Scientist: The target is an addiction module protein from Bacteroidota, and the site is a mostly helical surface with an adjoining loop.

Target: MGKLQDRKTELVERIQKVRSKKILDAVEQALSGEVEPELTDEEYAEMLEIRRRYDKGEAKGSTWPEVKKRLLRDLRS

Starting nanobody, numbered sequentially: QVQLVESGGGLVQAGGSLRLSCAASRSISSNTIMGWYRQAPGKQRELVADILSDGRTGYADSVKGRFTIARDNAKNTAYLQMNSLKPEDTAVYYCNADDLRSVTGDLWGQGTQVTVSS

Backbone model:
């Protein structure tokens, strides 16, 4: 067994001890996205352009993490 | 959990130089932007410089020609070379790594103080 298998074993043991539903939900979400598709060049450019507006203080309302979440949801629906 | 570890801050005289480093604890994707932001007391955090995985860079006007950002993708590390420092550069500098592919991929370091004395 390699080091990857040892790491898996340790993580499983740690998961058994988790009492927080919020943490378990985060683990499940991470596993569901283990292999996320790359963004196309066009999608990447759009995300970057929007982020640049937040960096310059030109954006209104939602925070960048909120907007990114919405953009990624829309692109993948 | 991916963590960002910053180093290289400190106290320096005006006209001096510092080099900041920011290392990610795990491999980061080709969709990840790395960058440096700074926040002085009583001010909003502002972008200083960022660098895409393909090497393209962006700089705030206030630092162009004095600061250089670089990136070593194999080490998951970004560097900010700060030359010709001015007292106005005094701030806490924060590293950011943002995987644009992931809703949870926007990570921030704890910050490192840079103080430039006149």
């Amino acid at each position: 067994m390699g080091k990857l298998q040892d790491r898996k074993t340790e993580l499983v043991e740690r998961i058994q001890k988790v009492r927080s539903k919020k943490i378990l939900d985060a683990v499940e979400q991470a596993l569901s996205g283990e292999v996320e598709p790359e963004l196309t060049d066009e999608e990447y450019a759009e995300m970057l352009e929007i982020r640049r507006r937040y960096d310059k203080g030109e954006a209104k309302g939602s925070t960048w993490p909120e907007v990114k979440k919405r953009l990624l949801r829309d692109l993948r629906s | 959990q991916v963590q960002l570890v910053e180093s290289g801050g400190g106290l320096v005289q005006a006209g001096g130089s510092l080099r900041l480093s920011c290392a990610a604890s795990r491999s980061i994707s080709s969709n990840t932007i790395m960058g440096w932001y700074r926040q002085a007391p009583g001010k909003q955090r502002e972008l200083v410089a960022d660098i895409l995985s393909d090497g393209r860079t962006g700089y705030a006007d206030s630092v162009k020609g004095r600061f250089t950002i670089a990136r070593d993708n194999a080490k998951n590390t970004a560097y900010l070379q700060m030359n010709s420092l001015k007292p106005e550069d005094t701030a806490v500098y924060y590293c950011n790594a943002d995987d644009l592919r992931s809703v949870t991929g926007d990570l921030w370091g704890q910050g490192t103080q840079v103080t430039v004395s006149s």

Colleague: The structures and effects I describe are computed predictions, plausible but unverified by measurement.

Scientist: The first step combines S30Y in CDR1 with L100Y and G105A in CDR3. The original residues respectively hydrogen-bond to the target's Glu38, lie against its Tyr44 and Met47, and graze its Lys68. Is the variant preferred?

Colleague: No, the starting sequence is predicted to bind better and remains the parent sequence. No reliable binding position emerges to show which mutation is responsible.

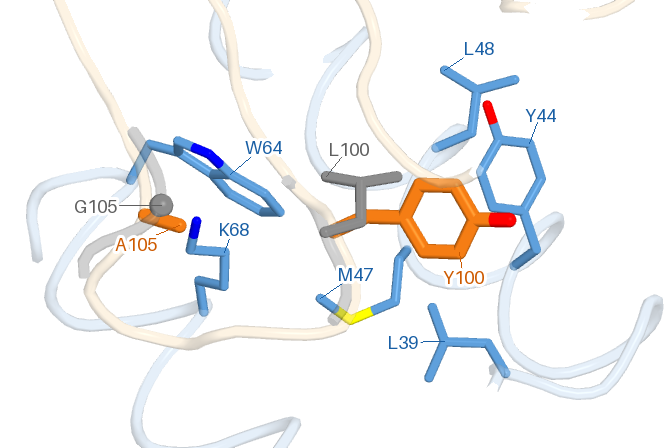
L100Y and G105A are overlaid on the parent's pose near target Tyr44, Met47 and Lys68, with old side chains gray, new ones orange and target residues blue. Here and below, any dashes link polar atoms that lie close in one sampled model; the text goes by what most predictions agree on, which may be fewer bonds.

Scientist: Take R56G, N96F and L100D. CDR2's Arg56 brushes target Tyr44, beside the binder's Leu100, and CDR3's Asn96 hydrogen-bonds to target Arg51. Suppose I claim this variant binds better.

Colleague: I disagree; predicted binding is far worse. The placement is uncertain, but aspartate may suit leucine's hydrophobic patch poorly, and phenylalanine cannot supply asparagine's hydrogen bond.

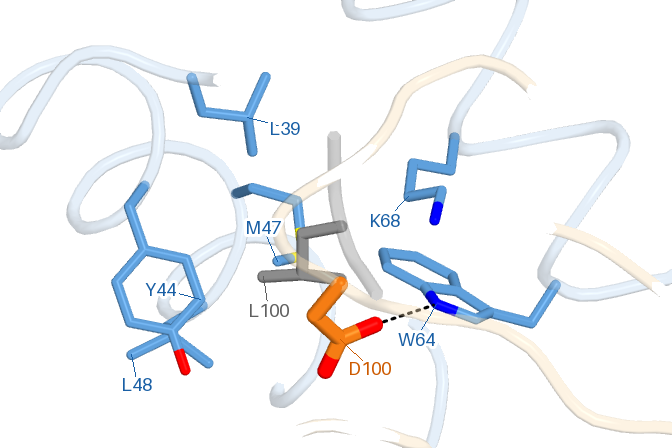
L100D is shown with target Tyr44, Met47 and Leu48.

Scientist: Is G105T alone favourable, replacing the glycine that skims target Lys68?

Colleague: No, it is computed to be unfavourable. There are no dependable contacts to examine, though CDR3 may need glycine's backbone freedom.

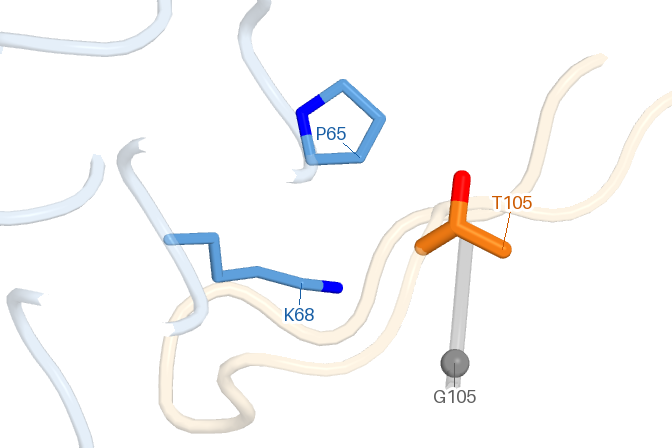
G105T is superimposed on the parent's pose beside target Pro65 and Lys68.

Scientist: Give me a call on R26W, N31Y and L100Y. In CDR1, Arg26 has no stable contact and Asn31 rests on target Leu39 and Tyr44; CDR3's Leu100 also meets that tyrosine.

Colleague: Cut them; modelled binding worsens. The geometry is unclear, but the new tyrosines might crowd that shared surface.

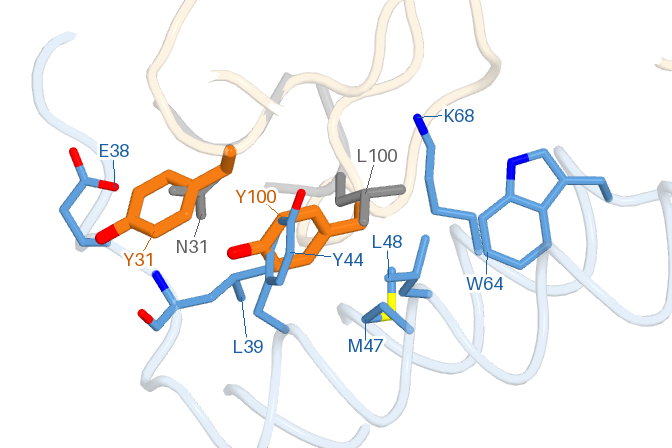
L100Y and N31Y are overlaid on the parent's pose near target Leu39, Tyr44 and Met47.

Scientist: Do L52D, D98Q and V103H improve affinity? CDR2's Leu52 covers target Tyr44 and Leu48. In CDR3, Val103 touches target Lys69, while Asp98 forms salt bridges with target Arg51 and Lys68 and hydrogen-bonds to Trp64.

Colleague: No, expected affinity is far poorer, with no convincing complex. Neutral glutamine cannot form those salt bridges, which may contribute.

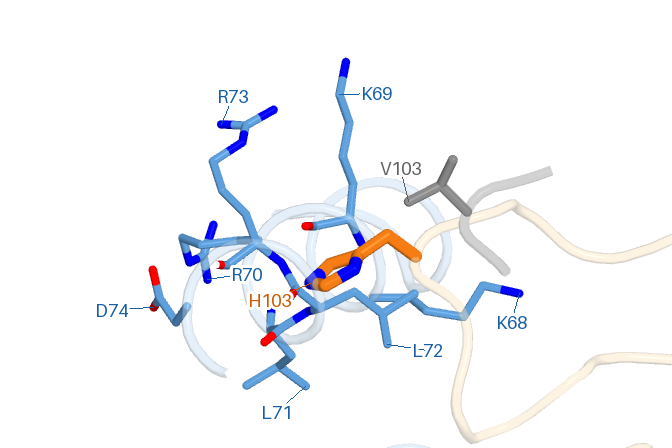
V103H is placed on the parent's pose near target Lys68, Lys69 and Leu72.

Scientist: Would you keep L52V, L100I and T104A? Both leucines lean on target Tyr44, while CDR3's Thr104 has no regular partner.

Colleague: Drop them; predicted binding suffers. The new contacts are uncertain, but valine and isoleucine branch nearer the backbone and may fit the helix less well.

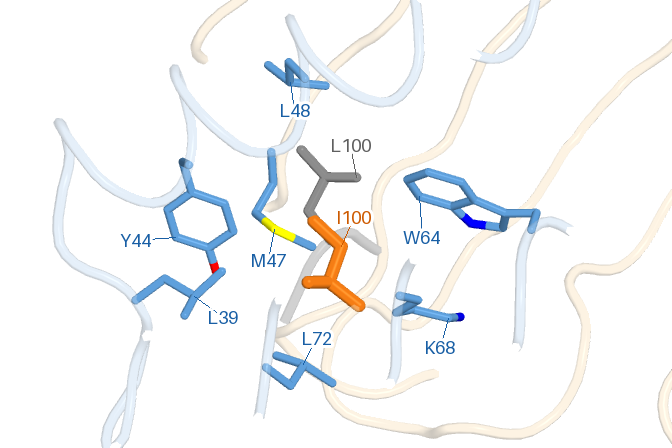
L100I appears beside target Tyr44, Met47 and Leu48.

Scientist: Is D98N alone preferred? It changes the aspartate that bridges target Arg51 and Lys68.

Colleague: No, the parent sequence is expected to bind better. The variant has no settled placement, but asparagine is similar in size, so the lost charge probably matters.

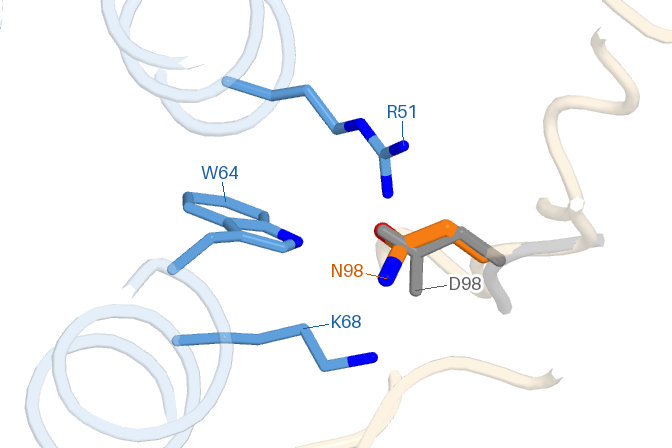
D98N is overlaid on the parent's pose among target Arg51, Trp64 and Lys68.

Scientist: Consider R26E, L52E and R101N. The binder's Arg26 lacks a steady partner, and its Leu52 meets target Tyr44 and Leu48. CDR3's Arg101 touches target Glu36 and hydrogen-bonds through its backbone to target Arg76. Would you agree the variant binds better?

Colleague: I agree, far better in the prediction, and it becomes the parent sequence. The binder's Glu52 retains leucine's packing, adding a hydrogen bond to target Tyr44 and a salt bridge to the target's own Arg52. Its Asn101 keeps the backbone bond and adds hydrogen bonds to target Arg76 and the Leu39 backbone. Both plausibly help, though this step cannot separate the mutations. The binder's Glu26 makes no lasting contact.

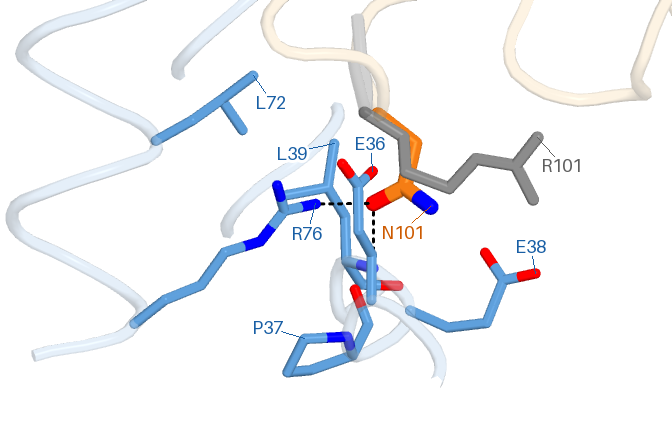
R101N is shown with target Glu36, Leu39 and Arg76.

Scientist: Is D98A favourable, replacing the carboxylate that meets target Arg51, Trp64 and Lys68?

Colleague: No, it is predicted to be strongly unfavourable. No trustworthy arrangement emerges, probably because a methyl group offers neither salt bridges nor a hydrogen bond.

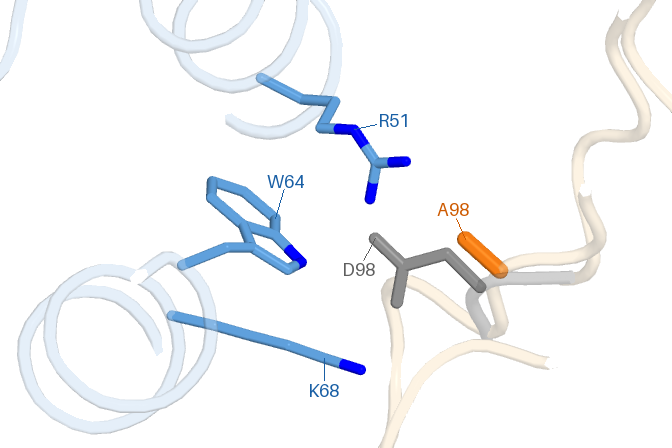
D98A appears among target Arg51, Trp64 and Lys68.

Scientist: What is your call on D99K? CDR3's Asp99 hydrogen-bonds to target Lys68 through its backbone.

Colleague: Keep it; computed binding improves, so it joins the parent sequence. The backbone bond survives the charge reversal. Elsewhere, the binder's Asn31 shifts its hydrogen bond from target Glu38 to the Leu39 backbone, and its Asn101 shifts from that backbone to target Glu36's. These exchanges don't clearly explain the gain.

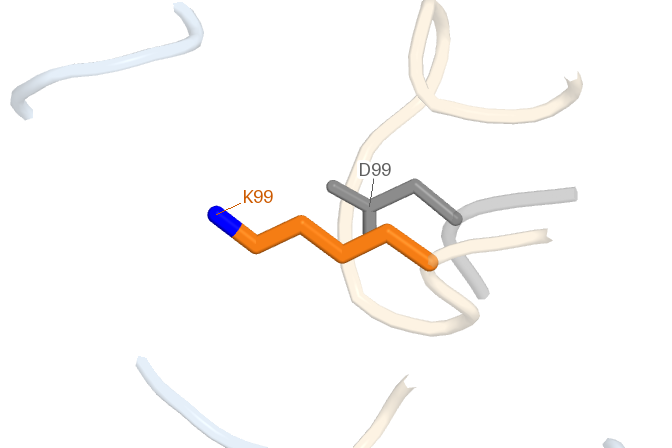
D99K is shown with no target residue near enough to draw.

Scientist: Does L100P improve affinity? The leucine now nestles against target Tyr44, Met47 and Leu48.

Colleague: No, modelled affinity is far poorer. The bound structure is uncertain, but proline likely sacrifices hydrophobic reach and constrains the loop.

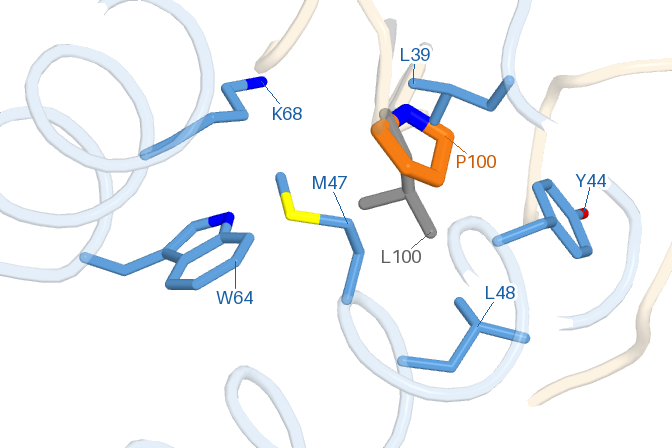
L100P is drawn beside target Tyr44, Met47 and Leu48.

Scientist: Would you keep S30A, D98N and T104V? The serine skims target Glu38 and Tyr44, the aspartate holds target Arg51, Trp64 and Lys68, and the threonine has no consistent contact.

Colleague: Drop them; predicted binding suffers badly. The binder's Val104 gains a backbone bond to target Lys68, but its Ala30 loses contact and its Asn98 merely rests against target Arg51. Since D98N also hurts alone, the missing salt bridges are a likely cause.

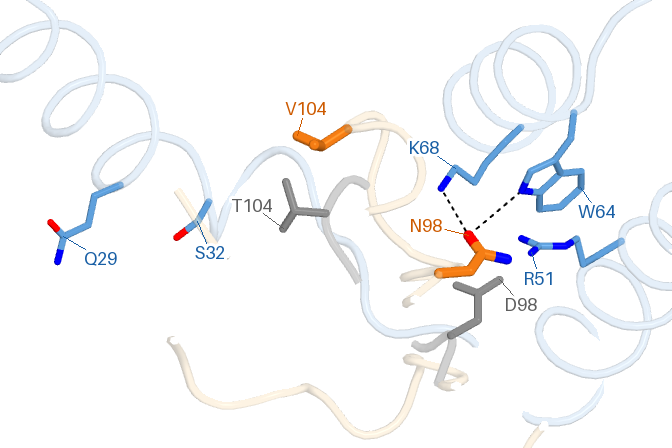
D98N and T104V are shown with target Arg51, Trp64 and Lys68.

Scientist: Is N101R preferred? The asparagine hydrogen-bonds to the target's backbone at Glu36 and Pro37 and lies against its Glu38 and Leu39.

Colleague: No, the parent sequence is predicted to bind far better, and the variant cannot be placed reliably. This reversal isolates the position, suggesting that a short amide bonding to the backbone suits this acidic loop better than a long, positive side chain.

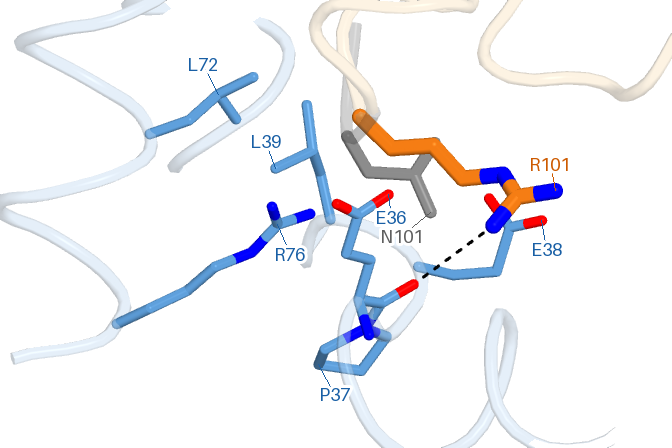
N101R appears beside target Glu36, Pro37, Glu38 and Leu39.

Scientist: Take N96S, L100I and G105Y. The asparagine bonds to target Arg51, the leucine covers target Tyr44, Met47 and Leu48, and the glycine grazes target Lys68. Suppose I call this a better binder.

Colleague: I disagree; computed binding is far worse. Serine no longer holds target Arg51, isoleucine misses target Leu48, and tyrosine only brushes target Lys68. The lost contacts may share the blame.

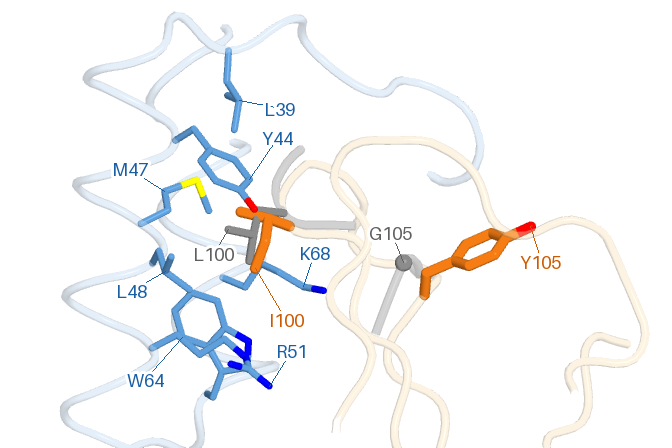
L100I and G105Y are drawn with target Tyr44, Leu48 and Lys68.

Scientist: Is D98V favourable? Besides its polar bonds, the aspartate lies against target Arg51.

Colleague: No, the prediction is strongly unfavourable. Valine contacts target Arg51 and Trp64 but forms no salt bridges, and the binder's Asn96 loses its hydrogen bond too. Packing apparently cannot replace charge here.

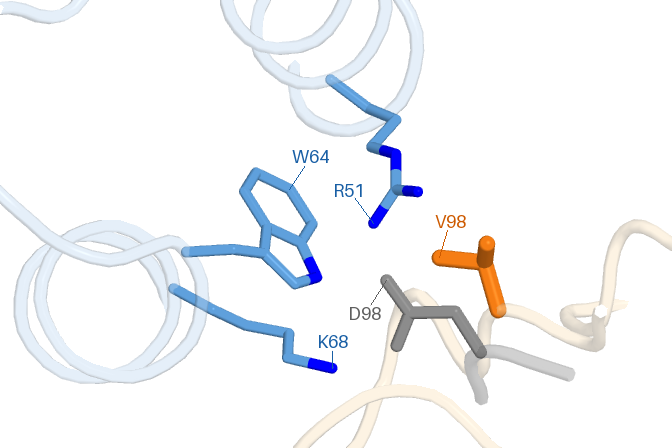
D98V is shown among target Arg51, Trp64 and Lys68.

Scientist: Would you keep I33R, D50W and T104P? CDR1's Ile33 touches target Leu48, CDR2's Asp50 pairs with target Arg52 near the like-charged Asp55, and the threonine has no firm contact.

Colleague: Drop them; expected binding falls sharply. The new arginine pairs with target Asp55 but approaches the positive Arg51, while tryptophan and proline make no stable contact. Target Arg52 loses its salt bridges from binder positions 50 and 52, so disrupted charge pairing is a plausible cause.

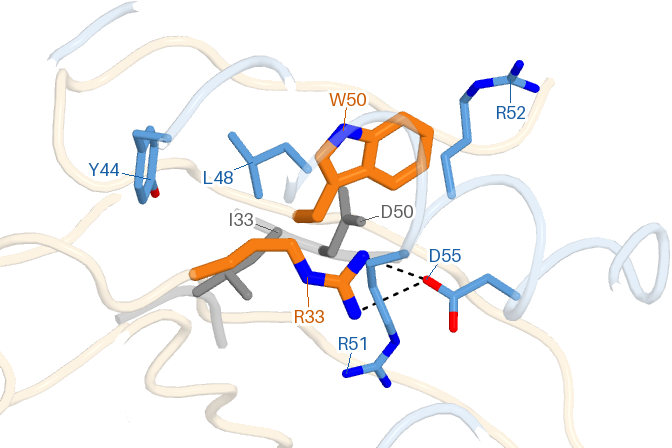
I33R and D50W appear with target Leu48, Arg51, Arg52 and Asp55.

Scientist: Which design is best overall?

Colleague: The one carrying R26E, L52E, D99K and R101N. It is predicted to bind far better than the start, with moderate confidence in its interface.

Its sequence: QVQLVESGGGLVQAGGSLRLSCAASESISSNTIMGWYRQAPGKQRELVADIESDGRTGYADSVKGRFTIARDNAKNTAYLQMNSLKPEDTAVYYCNADKLNSVTGDLWGQGTQVTVSS

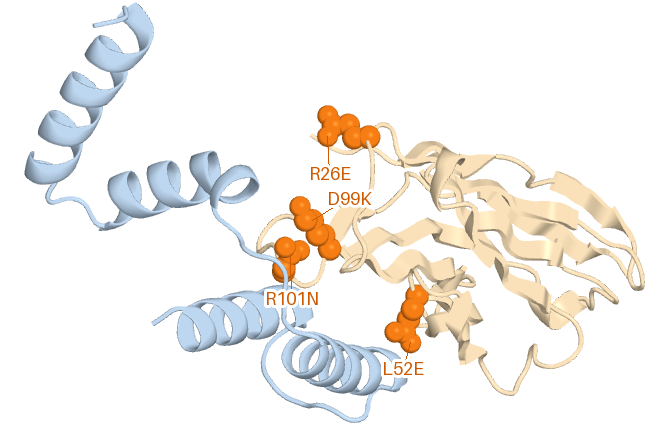
The final complex shows the target in pale blue and the binder in pale orange, with side chains that differ from the start as orange spheres.

Scientist: What does this target want from a binder?

Colleague: The predictions favor acidic side chains facing its basic ones. Binder Asp98, between target Arg51 and Lys68, is the clearest case, since every replacement tried fares worse. Binder Asp50 and Glu52 engage target Arg52, although the variant containing the shorter Asp52 does poorly. Binder Asn96, Asp106 and framework Tyr37 add polar contacts to target Arg51.

They also favor leucine at binder position 100 for the hydrophobic patch, asparagine at 101 for the target loop's backbone, glycine at 105, and lysine over aspartate at 99. They argue against neutralizing position 98, putting proline at 100 or restoring arginine at 101. Adding bulk around target Tyr44 also looks unpromising, though that evidence comes only from combined mutations.